Biochemist: The target is a carrier domain-containing protein from Hymenobacter: MKTDELQEQVFALVRKQVWHLRQPVLTPATHLTHDLGLDSVERVQLGIRLEYGLRIEIRDTEIGQWDTLADVLACVGRYLPAAAWPATLPLSHRQSA

The starting antibody Fv, with heavy (HC) and light (LC) chains each numbered sequentially: VH: EVQLQESGAELMKPGASVKISCKATGYNFTNSYMEWIKQRPGHSLEWIGEIIPRFNNTYYNEKVKGKVTFTADASSNTAYMQLSSLTSEDSAVYYCARGSLALDYWGQGTTLTVSS VL: DIELTQSPATLSVTPGDSVSLSCRASQSVENTLHWYQQKSHESPRLLIKYASSLESGIPSRFSGSGSGTDFTLSINSVETEDFGVYFCQQGYGPLITFGGGTKLDIK

Folding the sequences together gives this model.
């Protein structure tokens, strides 16, 4: 995935998460807490949205470390070279056995 | 394989309430979003809203505010949509669907008919 | 709300024809535009996500293109199983919205 396509997809997922704000202008410098008002629960919700939208698995400890959208982009980017992107990869980590 | 199984068709009178269920299998229901979609005959698809079952957080399309309530039961992997004060405009097929921006799995649809 | 306008409303073709279906957004949705197929009496099926990414299990005769406001779904050599209604959907704005659909009919 190209870098500009990654940012477009991530920002679309963030806009869905914060749709009540009616302010779709996002930049890498945008702060999750100060600019978007996300609390810890909403950050996990954003993390889940990113995982399903991009077909990746993000550890909860990484989600808790995000301050800005640049942090989110860097985090997500670390997962994209992995096999977690195949269209047929099952989400077995999240299923009840 | 991901499967979303909805409850059966409903025939209701105006003013009544109905609850449609969507049972999810084959994925982590609790840590996911469930979307609800309405399709009236001869009309396009209309997004109703979503729920994340882990937190029971709900988001509704403003057009259905006050009409619709979402709930979820993590122990049975089942999401619910309740429609109240039914009118003929509520007659439609209702889908549950999985996804966040793109909806990759859909229930079979629940047909609701509201007739006076 | 972001409106999606699909054209044509109906497209009549013979199996083997190649077709293109249009979806136009009222404002830029970047690449957050997805395509679905709905056959008679069935639920929608995701075909293309993020304008051009083919969903797993979808035949390669389907392809998507475009960004911003103008998007196209192409079907090379339509097969009898392809007849039905095609919807576009955006997730860029605060609310998910769908186009009005294009019905692909046998001529």

Structural biologist: All structures and binding effects here are computed predictions, not experimental findings.

Biochemist: Would ordering LC N31T give me a better binder?

Structural biologist: Yes, it is predicted to bind better, and becomes our reference. The asparagine only grazes target E5, E8 and Q9, whereas threonine's hydroxyl hydrogen-bonds to E8, which may explain the gain. LC Y92 also gains a backbone hydrogen bond to target R15, while LC Y50 loses its bond to target G53.

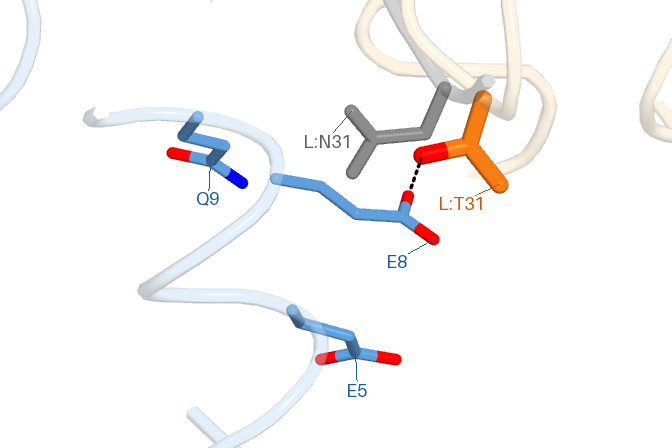
LC N31T, with the old side chain gray, the new one orange, and target E5, E8 and Q9 blue. Only one of the repeated predictions is pictured each time, with dashes for its possible hydrogen bonds; some don't hold up in repeat predictions, and the text doesn't count them.

Biochemist: What does HC S32L do to affinity?

Structural biologist: It sharply reduces predicted affinity. Serine rests against target Y52, but with leucine no reliable binding arrangement emerges, so contacts cannot tell us why.

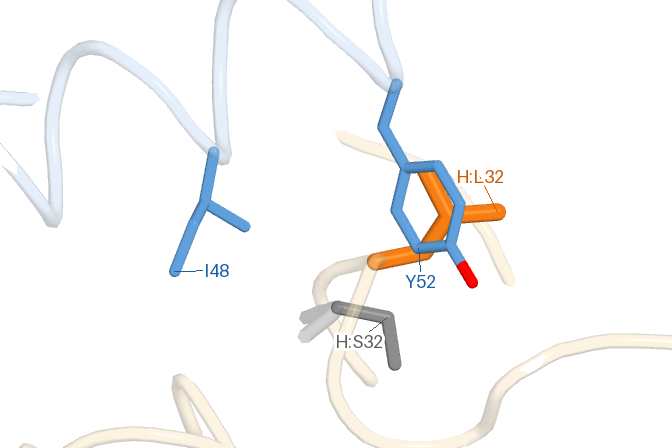
HC S32L laid onto the earlier pose, beside target I48 and Y52.

Biochemist: How would you classify the effect of HC Y27R with LC Q27L/P94E?

Structural biologist: Modelled binding decreases. LC L27 gives up a hydrogen bond to target Q23, while HC R27 remains peripheral. LC E94 stays against target W19 and adds a backbone bond to K16, but the pose shifts and HC E35 and E50 lose their salt bridges to that lysine. Those losses may matter, though no edit is isolated.

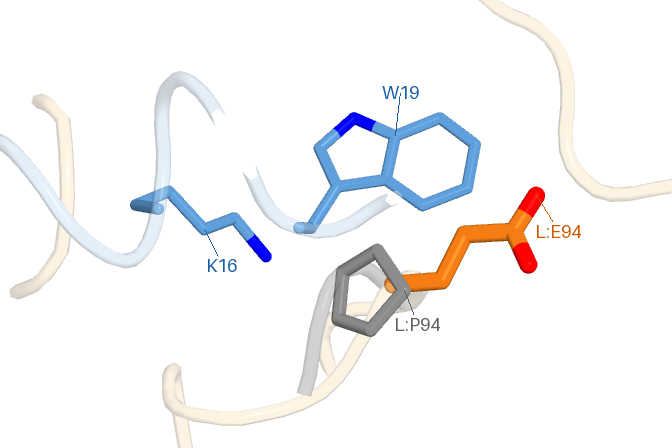
LC P94E near target K16 and W19, with the old binder laid onto the new pose.

Biochemist: Would you keep LC T32I or drop it?

Structural biologist: Keep it as the reference; predicted binding improves. Threonine in this CDR-L1 position hardly reaches target A12. Isoleucine lies against target E8, Q9 and A12, so its larger nonpolar surface probably covers the helix better.

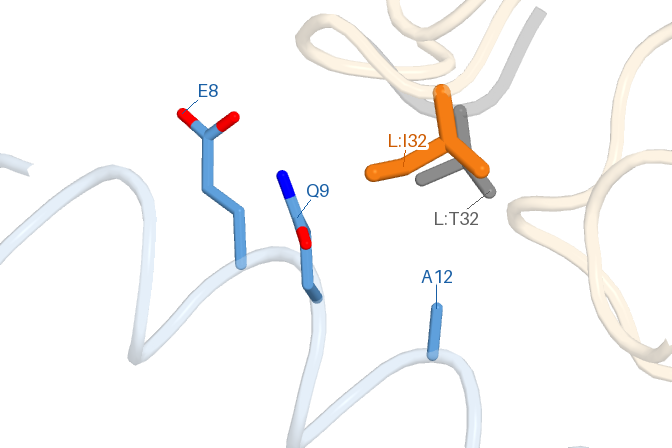
LC T32I with target E8, Q9 and A12.

Biochemist: Is LC Y92D a poorer or better binder than the reference?

Structural biologist: Poorer, by prediction. This CDR-L3 residue keeps its backbone bond to target R15 but trades ring packing for a salt bridge, and LC P94 loses its bond to target K16. The charge pair apparently cannot repay those losses.

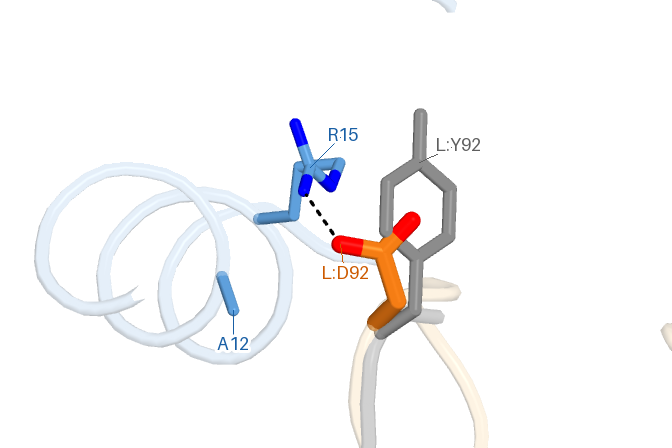
LC Y92D with target A12 and R15.

Biochemist: Does HC S100F improve, impair or maintain binding?

Structural biologist: It is expected to impair it. The CDR-H3 serine makes only glancing contacts, while phenylalanine presses against target L13, K16 and R49. More contact need not help: the ring may shield those two charged residues from water.

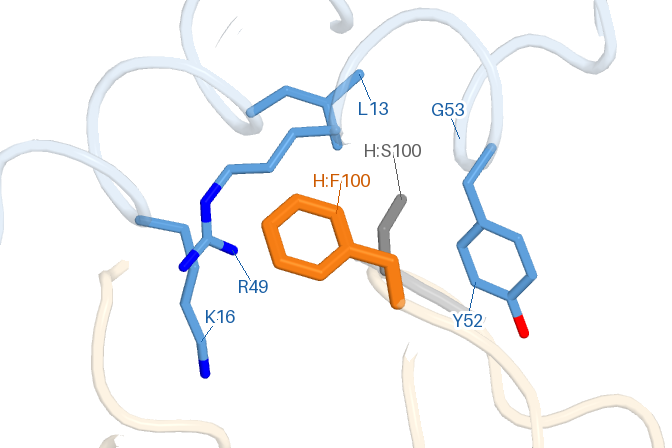
HC S100F among target L13, K16, R49, Y52 and G53.

Biochemist: Would HC R54V give me a better binder?

Structural biologist: No, an equivalent one in the predictions, so the reference stays. The CDR-H2 arginine only skims target V44 and I48, and valine skims I48, so little seems at stake.

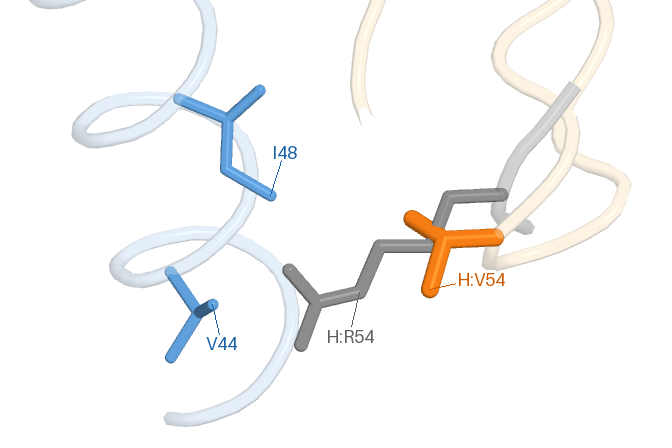
HC R54V with target V44 and I48.

Biochemist: What happens to affinity with HC G99H?

Structural biologist: Computed affinity falls steeply. Glycine's backbone hydrogen-bonds to target Y52, and the histidine variant has no dependable pose. The ring may disturb CDR-H3 in this design, but that is conjecture.

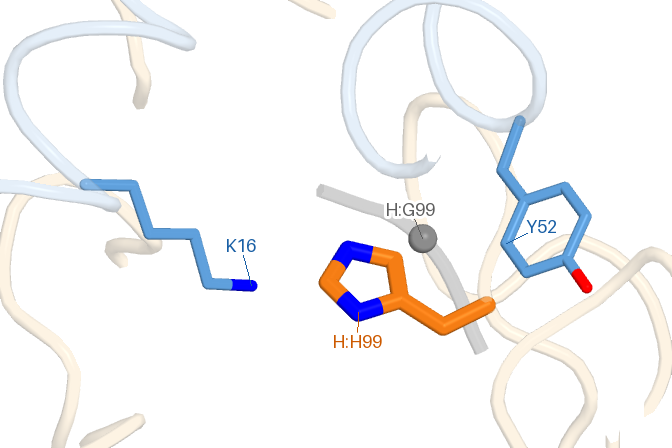
HC G99H with target K16 and Y52.

Biochemist: Is binding increased, decreased or unchanged by HC S32T/Y33F/L101R?

Structural biologist: Greatly decreased in the predictions, with no trustworthy pose. In the reference, HC S32 meets target Y52, HC Y33 hydrogen-bonds to target Q17 and Q45, and HC L101 covers target Q9, A12 and L13. A charge on that largely nonpolar patch could be costly, but the edits cannot be separated.

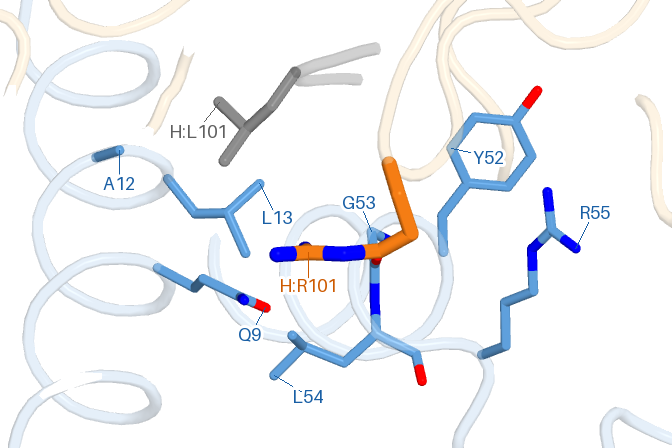
HC L101R laid onto the earlier pose, near target Q9, A12, L13 and Y52.

Biochemist: Would you keep or drop HC Y33P with LC G91S?

Structural biologist: Keep it; predicted binding improves greatly, making this the reference. The CDR-H1 proline sits against target Y52, giving up tyrosine's hydrogen bonds and its contacts with target I48 and R49. LC S91, like glycine, just brushes target A12, while HC E50 and LC P94 gain packing against target K16. The loops may seat better, though neither edit can claim sole credit.

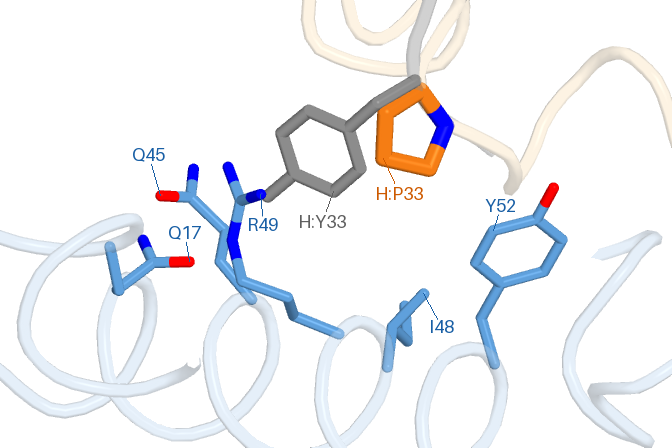
HC Y33P with target Q17, Q45, I48, R49 and Y52.

Biochemist: On this reference, does LC Y92D make a poorer or better binder?

Structural biologist: Again a poorer predicted binder. Aspartate swaps packing against target R15 for a salt bridge, and LC P94 loses its hold on target K16. Seeing this in two backgrounds suggests that the ring matters.

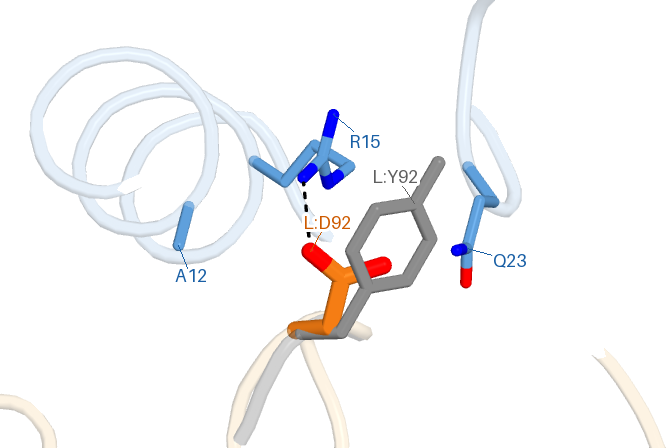
LC Y92D with target A12, R15 and Q23.

Biochemist: What is your estimate for HC R54Q with LC S91G?

Structural biologist: It is expected to impair binding. HC position 54 loses contact with target A97, while LC position 91 still grazes target A12. HC E50 and LC P94 lose their recently gained packing against target K16, hinting that LC S91 supports it, though the HC edit clouds the comparison.

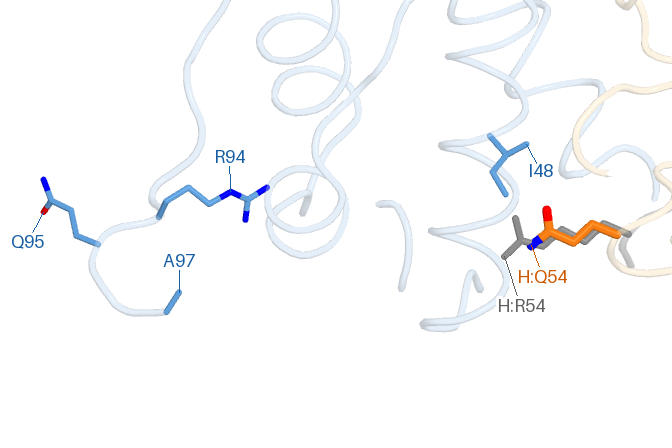
HC R54Q with target I48, R94, Q95 and A97.

Biochemist: Would ordering LC G93Y get me a better binder?

Structural biologist: No, predicted binding is about equal, so glycine stays. Tyrosine reaches target Q23 where glycine has no lasting contact, but touching that loop apparently adds little.

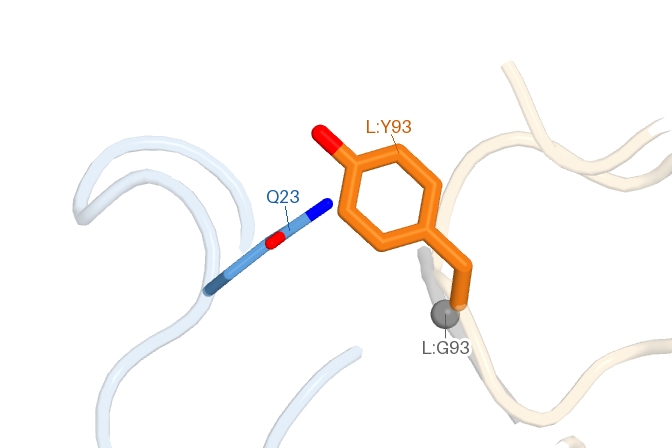
LC G93Y with target Q23.

Biochemist: What does HC F55Y with LC E30R do to affinity?

Structural biologist: It reduces modelled affinity. Either HC ring lies against target Q45 and I48, and LC R30 replaces a like-charge encounter with target E8 by a salt bridge. That looks favorable, so these contacts leave the result unexplained.

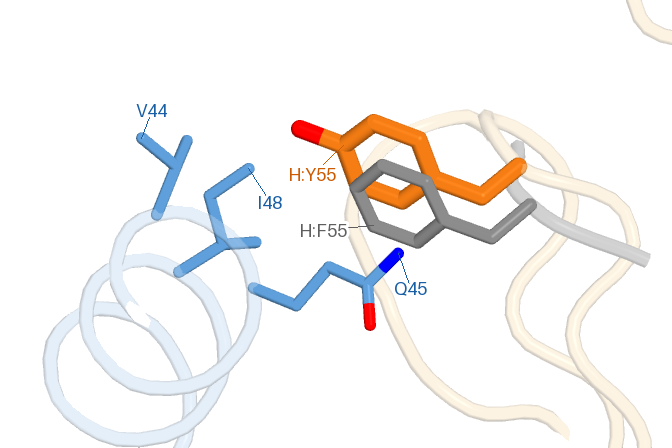
HC F55Y with target V44, Q45 and I48.

Biochemist: How would you classify HC Y59I with LC T31R/Y92F?

Structural biologist: Predicted binding increases, and this becomes the reference. LC R31 replaces hydrogen bonds to target E8 with salt bridges to D4, E5 and E8. HC I59 retains contact with target W19, and LC F92 with target R15, which also gains a salt bridge from LC E30. A long cationic side chain suits that acidic patch, but its contribution is not isolated.

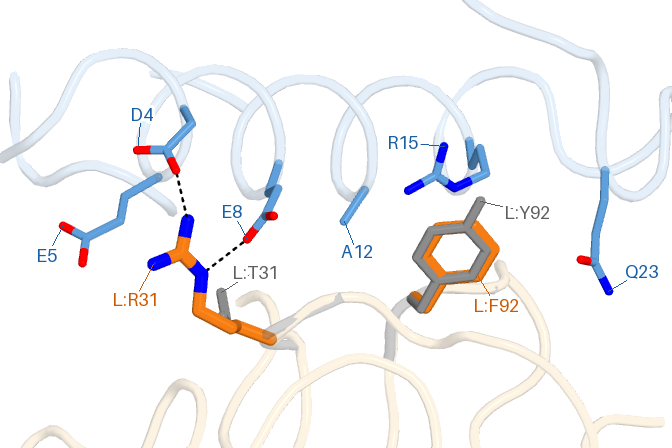
LC T31R/Y92F with target D4, E5, E8 and R15.

Biochemist: Keep or drop HC E50L?

Structural biologist: Drop it; computed binding suffers. The CDR-H2 glutamate forms salt bridges with target K16 and R49, while leucine scarcely reaches K16. This basic pair appears to need an acidic partner.

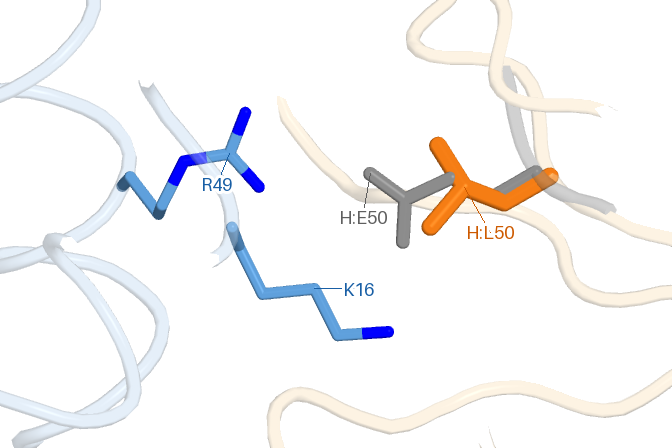
HC E50L with target K16 and R49.

Biochemist: Is HC S32N/F55D poorer or better than the reference?

Structural biologist: It is predicted to be poorer. HC N32 still meets target Y52, but HC D55 abandons the ring's packing against target Q45 and I48, and HC N57 loses its hydrogen bond to that glutamine. Uncovering this patch is a plausible cause, though both edits could contribute.

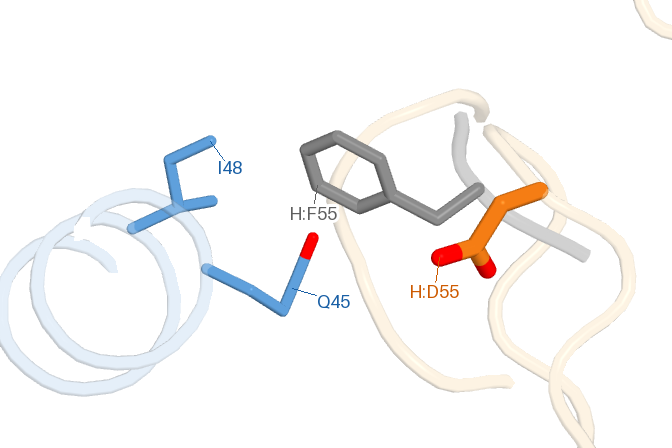
HC F55D with target Q45 and I48.

Biochemist: Does HC S32F/G99V with LC F92W improve, impair or maintain binding?

Structural biologist: It is expected to maintain it, so the reference stands. HC F32 still contacts target Y52, and HC V99 grazes it. LC W92 holds target R15 and adds Q23, while HC R98 and S100 lose contacts with target Y52, so gains and losses may cancel. Size alone therefore seems not to explain the earlier HC S32L and G99H results.

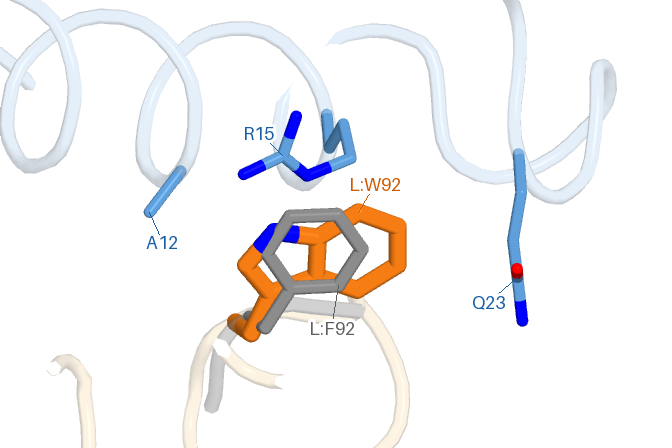
LC F92W with target A12, R15 and Q23.

Biochemist: Which design comes out best overall?

Structural biologist: The one carrying HC Y33P/Y59I and LC N31R/T32I/G91S/Y92F, predicted to bind far better than the start: VH: EVQLQESGAELMKPGASVKISCKATGYNFTNSPMEWIKQRPGHSLEWIGEIIPRFNNTIYNEKVKGKVTFTADASSNTAYMQLSSLTSEDSAVYYCARGSLALDYWGQGTTLTVSS VL: DIELTQSPATLSVTPGDSVSLSCRASQSVERILHWYQQKSHESPRLLIKYASSLESGIPSRFSGSGSGTDFTLSINSVETEDFGVYFCQQSFGPLITFGGGTKLDIK

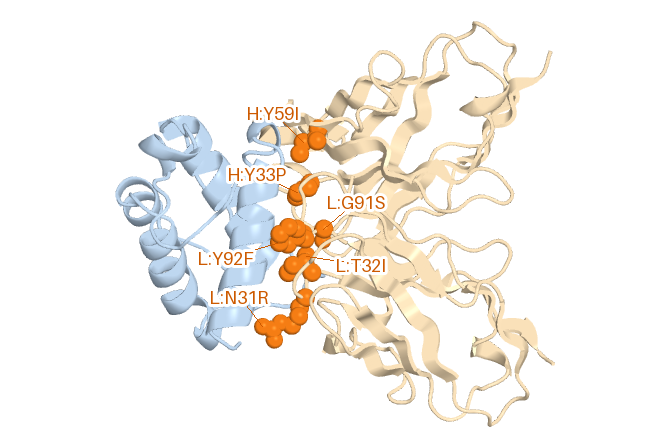
The final complex, with the target pale blue, the binder pale orange, and side chains that differ from the start as orange spheres.

Biochemist: What does this target want from a binder?

Structural biologist: The predictions favor an acid at HC 50 for target K16 and R49, isoleucine at LC 32 against target E8, Q9 and A12, and an aromatic ring at LC 92 against target R15. From combined edits, they also favor HC P33 beside target Y52 together with LC S91, and LC R31 facing target D4, E5 and E8. Nonpolar side chains round out the modelled interface: HC F55 on target Q45 and I48, HC L101 on target A12 and L13, and HC I59 and LC P94 on target W19.

They argue against aspartate at LC 92, leucine at HC 50 and phenylalanine at HC 100, and suggest caution at HC 32 and 99, where tolerance seems to depend on the residue and its surroundings. Above all, they discourage trading established packing for a salt bridge, or assuming that extra contact must help.